# Changing a minibinder against a Rhodococcus DUF6941 family protein

The target is a DUF6941 family protein from Rhodococcus.

Target sequence: MIVTGAFLADDATAVNGKLYVWGGVLTSFTRPTPTAPSEITPMLVVLTQAEDGDTTGTVPIEIHGPDGNVQRGNLPVPEITRTGTRSGFFFARVSFHVPQDGRYSIVVGSVSIPVEIDTNTD

Starting binder: MKIVPTFVAPKGWKLVEVTPELDEDGKPKRFILLLRNKKTGEEKTFEYEYPDPDVELEVIQEED

A model of the two together, with the target as the first chain:
């Protein structure tokens, strides 16, 4: 299975096999204070192309922080995404930590999504 | 990290049951989703792999 694209949004759904997205594309988040809970929960939309005889059940996700920390997980791929059409999509809400300001990278398969985190200063 | 994938039940089909299939250690290996056609009563199954305990599945219904 090939990941051909990925992006963050506020929400997503599917109607008649078509993707609908609200509040995308998200590229930055602002923390209210340096000591506030530092977790964000965007909708991750993943664009895919299935290969012949594709049995891929998961796609790896990594979140690389500005300090070199890496948060790791696996995105379950719906059966219909890998067996229905050659071009597809899936989406999942992902919660991860953003404890420092700076550039984070969300790596989904071979695709990298930059996310900028800053803090509101009074 | 918490991951909540979304399954959209196709138009005309309803989710009847979600059953875990367990591995040798008694942990969920995958979820089996049983759907029933609202008009005909035909049943179908779909699978989701369950790669770790932090994965939860959200199911929503496509509008008829």
């Amino acid at each position: 299975m090939i990941v051909t694209g990925a992006f963050l949004a506020d929400d997503a759904t599917a109607v008649n096999g078509k993707l609908y997205v609200w509040g995308g594309v998200l590229t930055s988040f602002t923390r209210p204070t340096p000591t506030a809970p530092s977790e964000i929960t965007p909708m991750l939309v993943v664009l895919t192309q299935a290969e012949d005889g594709d049995t891929t059940g998961t796609v790896p996700i990594e979140i690389h922080g500005p300090d070199g920390n890496v948060q790791r997980g696996n995105l379950p791929v719906p059966e219909i995404t890998r067996t229905g059409t050659r071009s597809g999509f899936f989406f999942a809400r992902v919660s991860f930590h953003v404890p420092q300001d700076g550039r984070y990278s969300i790596v989904v398969g071979s695709v990298s999504i930059p996310v900028e985190i800053d803090t509101n200063t009074d | 990290m918490k991951i909540v994938p979304t399954f959209v039940a196709p138009k005309g089909w309803k989710l009847v049951e979600v059953t875990p299939e367990l591995d040798e250690d008694g942990k969920p290996k995958r979820f089996i989703l049983l759907l029933r056609n609202k008009k005909t009563g035909e049943e179908k199954t779909f699978e989701y792999e369950y790669p770790d305990p932090d994965v939860e599945l959200e199911v929503i219904q496509e509008e008829d």

Every structure and every shift in ranking described here is a computed prediction, not a measurement.

## M1E + K2D + P51Q

The binder's M1 nestles among target I61, I63, Q71, R72 and V94, while K2 pairs its backbone with target S95. P51, in a binder loop, rests against target T58, N74 and P76.

This variant ranks worse, and the starting design remains the current lead. No reliable bound arrangement emerges. Putting a charge in methionine's largely greasy site is a plausible cause, though the three changes cannot be separated.

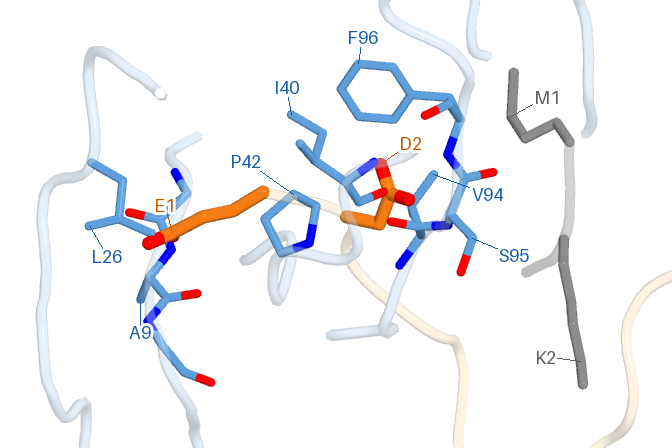
M1E and K2D overlaid on the earlier pose near target V94, S95 and F96, with old side chains gray, new ones orange and target residues blue. These views use one predicted model apiece and draw its polar contacts as dashes; the text counts only contacts that most of the models share.

## Y50K

Y50 sits in a binder loop and makes no lasting contact with the target.

With lysine there, the design ranks far better and becomes the current lead. K50 also stays clear of the target, but binder E49 gains target T58 while Y48 loses target P76. The benefit may come indirectly, through how the loop settles; the contacts alone do not explain its size.

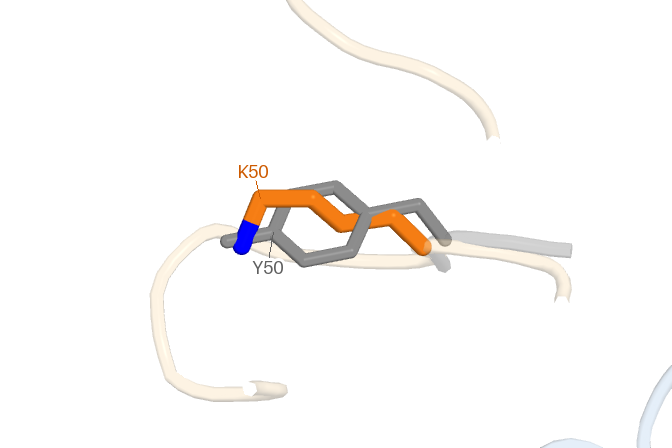
Y50K, with no target residue near enough to draw.

## T6I + E17K + P28K

T6, in the binder's first strand, touches target F91 and hydrogen-bonds to it backbone to backbone. E17, in the second strand, and P28, in a loop, do not engage the target.

The variant ranks better, and all three changes carry forward. I6 keeps both interactions with F91 and adds target M43. Binder I3 gains target V94, Y48 regains target P76, and E47 approaches the like-charged target E79. Isoleucine suits a strand and these hydrophobic neighbors, but the two lysines may also contribute.

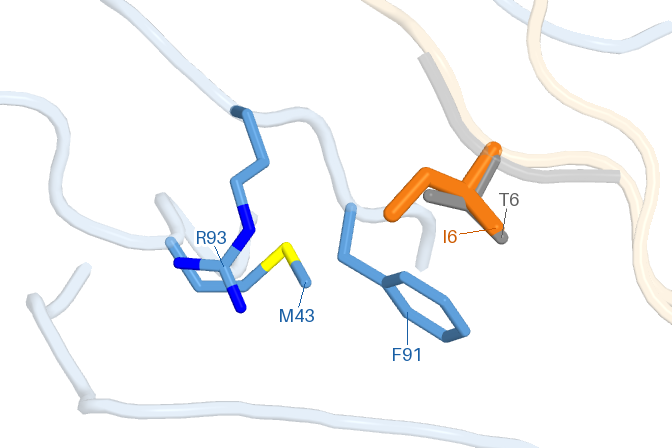
T6I beside target M43, F91 and R93.

## L33V + L35I + K50V

L33 and L35 lie in the binder's third strand. Like K50, neither holds a contact with the target.

The result ranks far worse and is set aside. V50 reaches target P76, but binder Y48 loses that residue, I3 loses target V94, and E47 leaves target E79. Valine may rearrange the loop, or the strand changes may disturb the binder's fold.

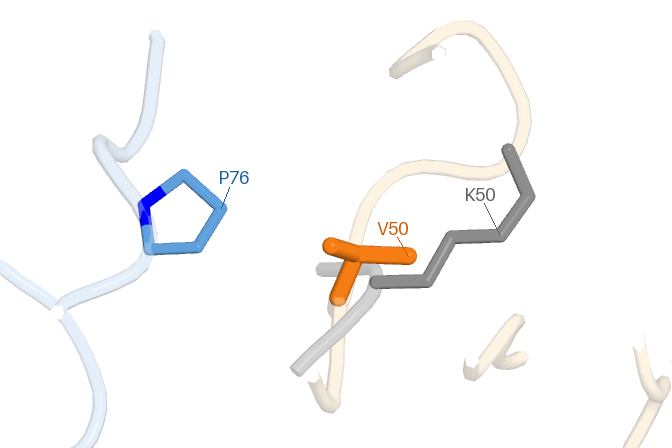
K50V next to target P76.

## L35I

Here the binder's L35, which has no partner on the target, changes alone.

The ranking is about the same, so the current lead keeps leucine. I35 makes no contact either. This points to L33V, K50V or the combination of changes as the source of the previous drop.

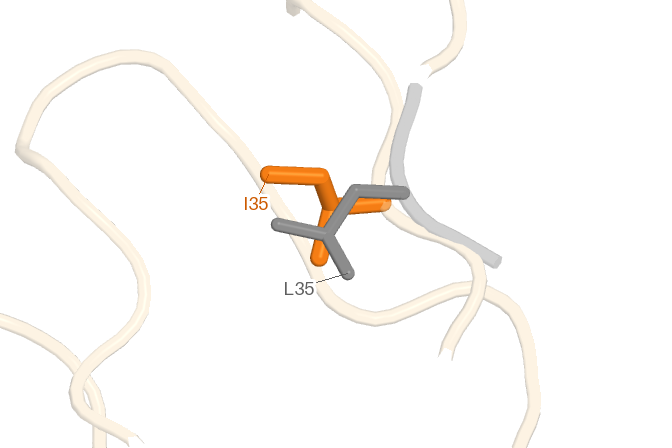
L35I, with no target residue within drawing range.

## I32V + L33I + F46H

I32 and L33, in the binder's third strand, do not engage the target. F46, in the fourth, only grazes target E79.

This variant ranks better and takes over as the current lead. None of the new residues keeps a target contact, but binder E47 no longer sits near target E79. Relief of that repulsion could help, as could better packing within the binder; no single change can be credited.

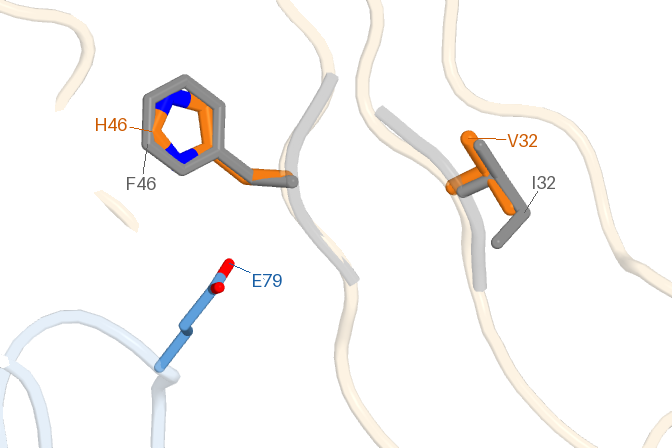
F46H and I32V, with target E79.

## I3T + V4I + P5K

All three lie in the binder's first strand. I3 rests on target G73, L75 and V94, V4 pairs its backbone with target R93, and P5 meets target P76.

Together the changes rank far worse and are dropped. The model cannot place the binder with confidence. Threonine and lysine bring polar groups to nonpolar contacts, which may unsettle the strand pairing.

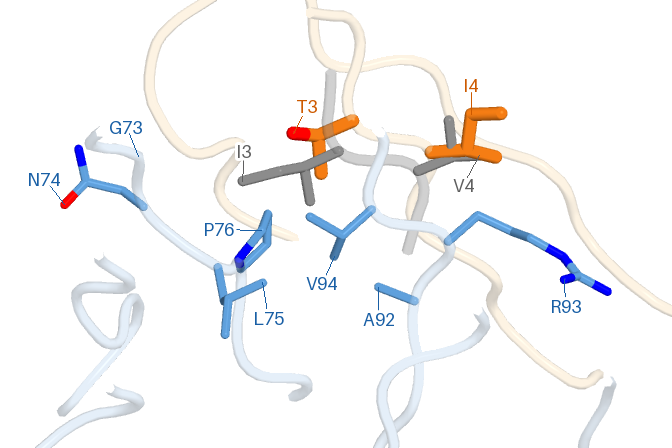
I3T and V4I overlaid on the earlier pose near target G73, L75, R93 and V94.

## M1W + K2L + E49R

The binder's M1 occupies the site around target I61, I63 and V94, and K2 bonds to the backbone of target S95. E49, in the fourth strand, lies against target G57 and T58.

Ranking far worse, this variant leaves the current lead in place. Its position on the target is uncertain. Tryptophan may be too bulky for a site that accepts flexible methionine, although K2L or the charge reversal at 49 could be responsible.

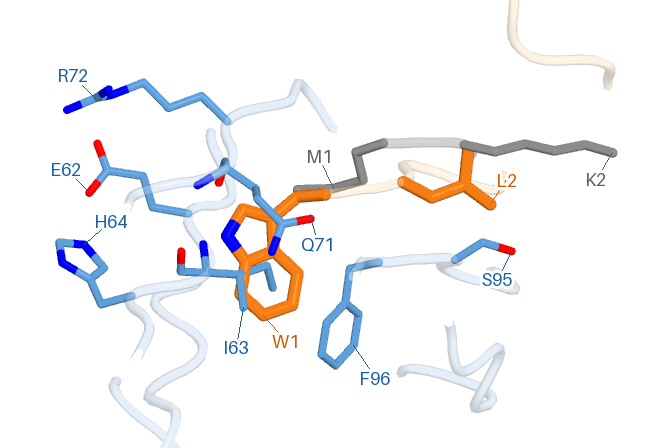
M1W and K2L overlaid on the earlier pose near target I63, Q71, R72 and S95.

## P5K + I6L + E62V

The binder's P5 touches target P76, and I6 touches target M43 and F91. Near the binder's C-terminus, E62 contacts target V15 and hydrogen-bonds to the backbone of target N16.

This combination ranks far worse and is not kept. No dependable pose is found. P5K has now appeared in two such variants, making it a suspect, but valine also cannot make E62's side-chain hydrogen bond.

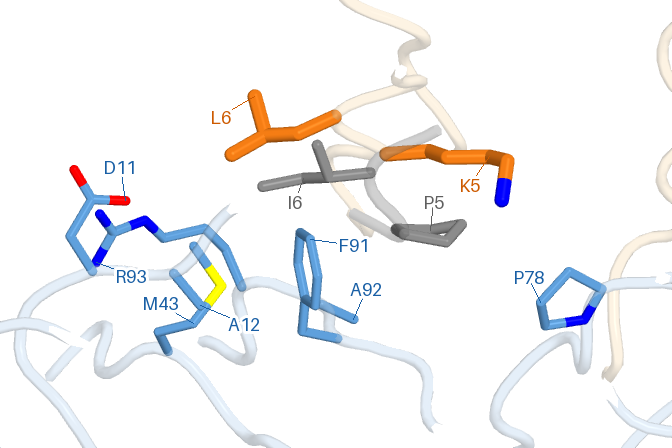
I6L and P5K overlaid on the earlier pose near target M43, P78 and F91.

## V55D

In the current lead, V55 sits in a binder loop against target P76.

Aspartate here ranks far worse, so valine stays. D55 makes no lasting contact, binder P51 loses target T58 and N74, and binder D52 loses its hydrogen bond to N74. A carboxylate is a poor partner for a proline ring, and removing this nonpolar support appears to loosen the whole loop.

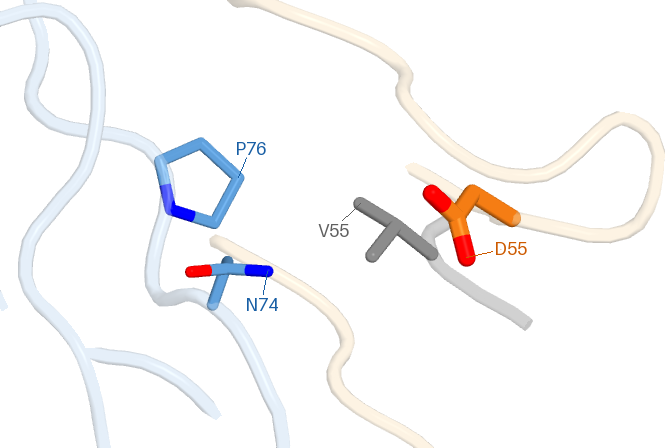
V55D near target N74 and P76.

## V4A + P51L + V55L

The binder's V4 pairs with the backbone of target R93. In the loop, P51 meets target T58 and N74, and V55 meets target P76.

The variant ranks far worse and is discarded. A4 keeps the backbone bond, and both leucines touch P76, but position 51 gives up T58 and N74. Binder I3 also loses target V94, and E49 loses target G57. Hydrophobicity alone seems insufficient: proline's rigidity or valine's compact, strand-favoring shape may matter.

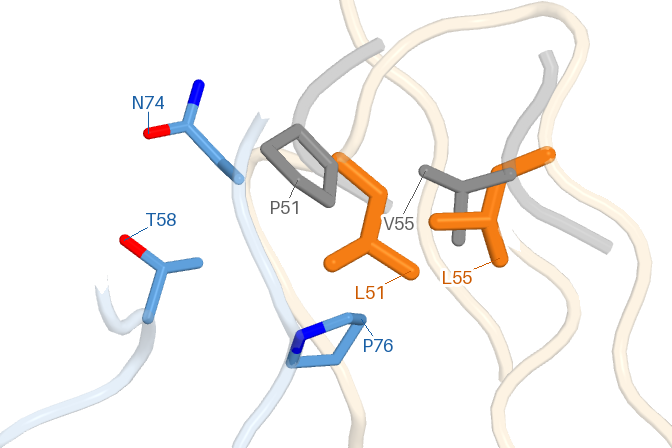
P51L and V55L beside target T58, N74 and P76.

## M1R + V8Y + V55W

These changes replace the binder's M1 near target I61, I63 and V94, V8 against target F91, and V55 against target P76.

The design ranks far worse, and the current lead stands. No convincing complex is predicted. All three side chains grow and arginine adds a charge, so crowding or a poorly accommodated charge could be at fault.

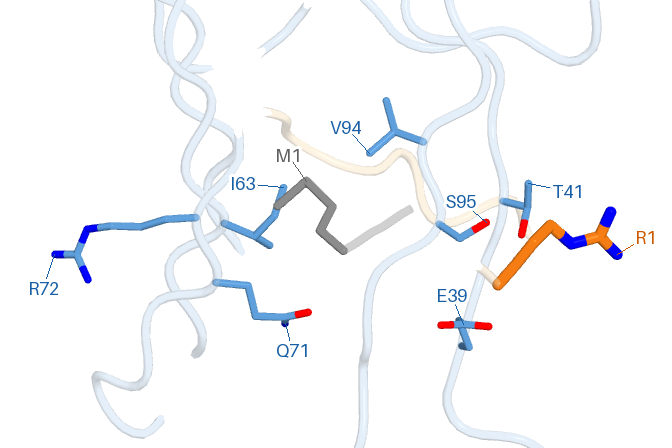
M1R overlaid on the earlier pose near target I63, Q71, R72 and V94.

## V4A + I6L + E49M

The binder's V4 and I6 pair with the backbones of target R93 and F91, and I6 also reaches target M43. E49 lies on target G57 and T58.

This set ranks far worse and is not adopted. The backbone bonds survive and M49 keeps glutamate's contacts, but L6 misses M43. Binder I3 loses target V94, while P51 gains target P76. Valine and isoleucine favor strands more than alanine and leucine do, so the paired strand may be less stable, though E49M could share the cost.

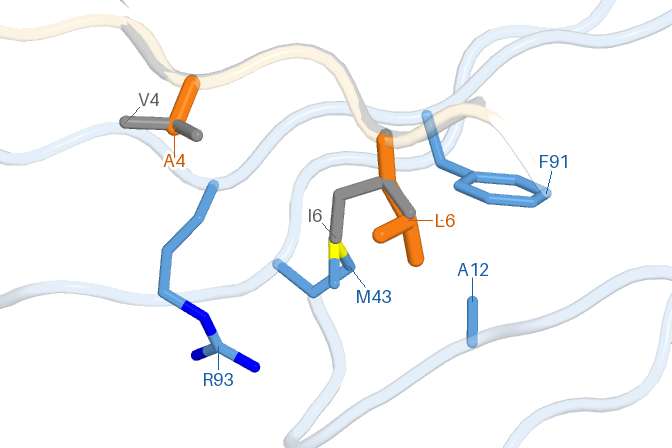
I6L and V4A beside target M43, F91 and R93.

## D52N

D52, in a binder loop, hydrogen-bonds to target N74.

Despite its similar size, asparagine ranks worse, and aspartate is retained. N52 does not hold the bond, and binder I3 loses target V94. The charged carboxylate is probably a better hydrogen-bond acceptor here than a neutral amide.

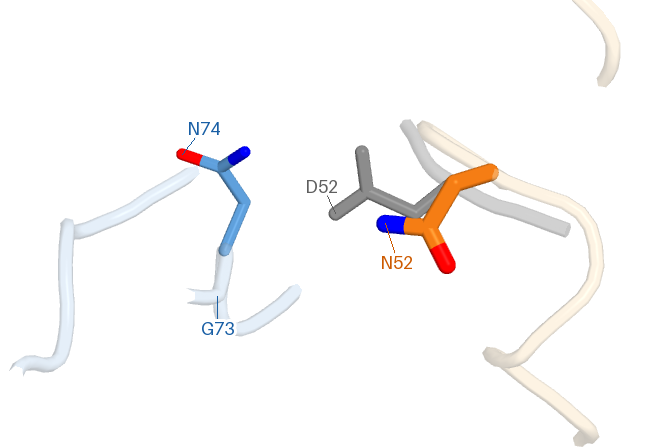
D52N near target G73 and N74.

## P5R

The binder's P5 lies against target P76, one proline meeting another.

Arginine ranks far worse and is rejected. The binder has no well-defined placement, as in both variants containing P5K. Since this change stands alone, it supports the inference that a long, positive side chain cannot replace proline's compact ring and backbone constraint.

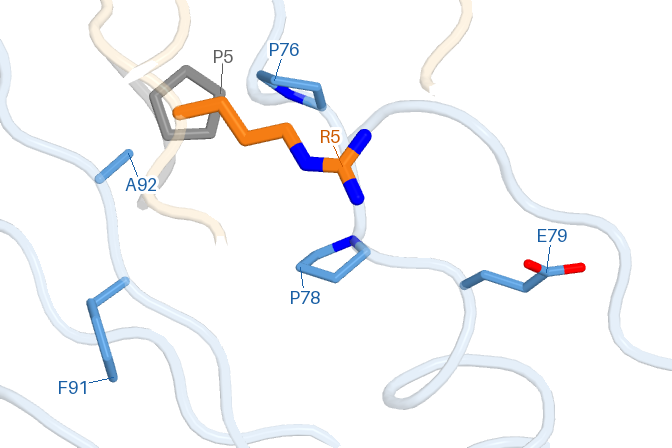
P5R overlaid on the earlier pose near target P76, P78, E79 and F91.

## Y48W

Y48, in the binder's fourth strand, covers target P76 and P78.

The swap ranks worse, so tyrosine remains. W48 still touches both prolines, but binder P51 gains P76 and I3 loses target V94. Aromatic rings suit proline surfaces, yet the larger ring may nudge the binder out of its preferred seat.

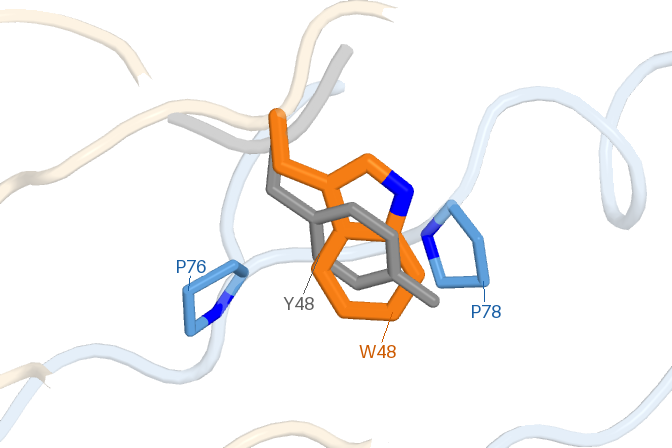
Y48W against target P76 and P78.

## E49N + I60R + E62P

The binder's E49 contacts target G57 and T58, and I60, in the fifth strand, brushes target T13. E62 meets target V15 and bonds to target N16.

This variant ranks far worse and is left behind. R60 forms a salt bridge with target D11 and a hydrogen bond to the backbone of target A12, but approaches the positive target R93. N49 only skims the surface and P62 disengages. Binder I3 loses target V94, and P51 gains target P76. The losses and the repulsion apparently outweigh the new bonds.

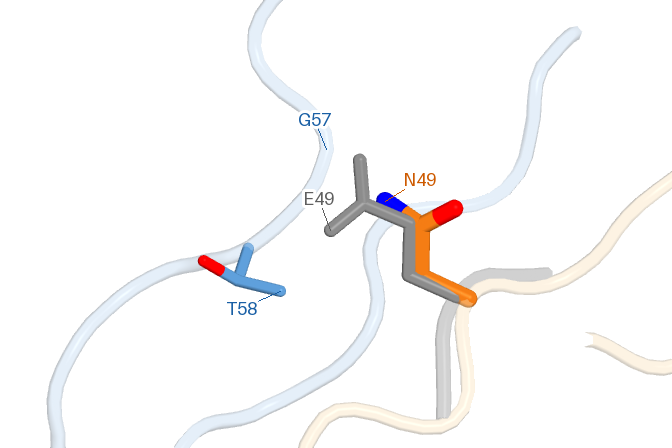
E49N near target G57 and T58.

## E49Y

The binder's E49, resting on target G57 and T58, now changes alone.

Tyrosine ranks worse, leaving the current lead unchanged. Y49 keeps both contacts and binder P51 gains target P76, but D52 loses its bond to target N74 and I3 loses target V94. Glutamate may help position the adjoining loop, though the contacts do not show why.

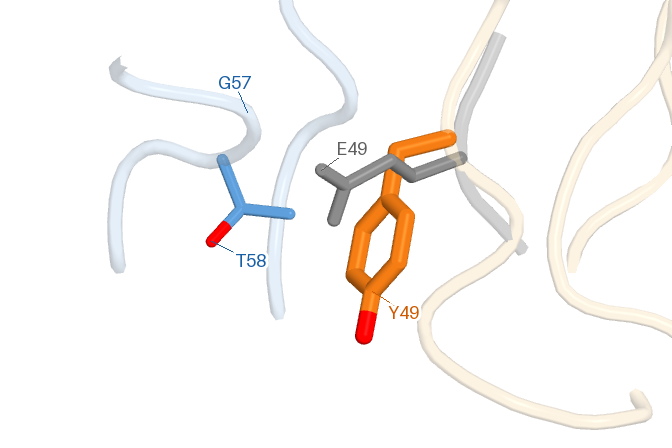
E49Y beside target G57 and T58.

## The final design and what the target favors

The best design carries T6I + E17K + P28K + I32V + L33I + F46H + Y50K. It ranks far better than the start, with a confidently predicted interface.

Final binder: MKIVPIFVAPKGWKLVKVTPELDEDGKKKRFVILLRNKKTGEEKTHEYEKPDPDVELEVIQEED

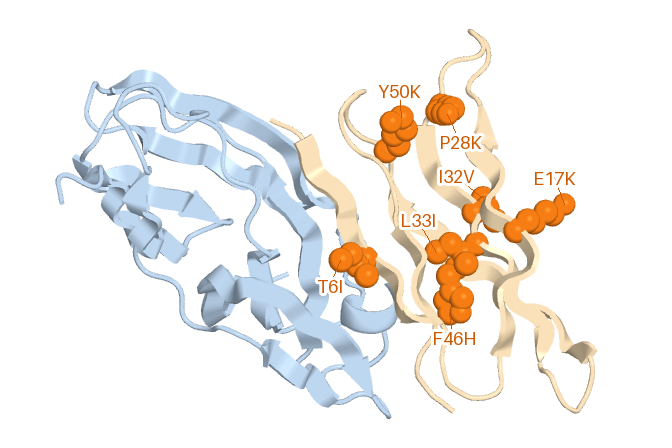
The whole final complex, with the target pale blue, the binder pale orange and side chains that differ from the start as orange spheres.

The predictions favor a binder strand paired through positions 2, 4 and 6 with target S95, R93 and F91. Along it, they favor moderately sized nonpolar side chains: M1 near target I61 and I63, I3 on target L75 and V94, P5 on target P76, and I6 and V8 on target F91. Of these, only P5 is tested alone.

A second patch centers on target P76. It favors binder Y48 across the target's prolines, E49 on target G57 and T58, rigid P51, D52 bonded to target N74, and small, nonpolar V55. Binder E62 adds a hydrogen bond to target N16, and K50 is strongly preferred to tyrosine without touching the target.

The predictions argue against long positive side chains at binder position 5, aspartate at 55, an amide at 52, and larger rings at 48 or 49. Variants that put charge or bulk at position 1 also rank poorly, though always alongside other changes. New contacts that cost existing ones tend not to pay.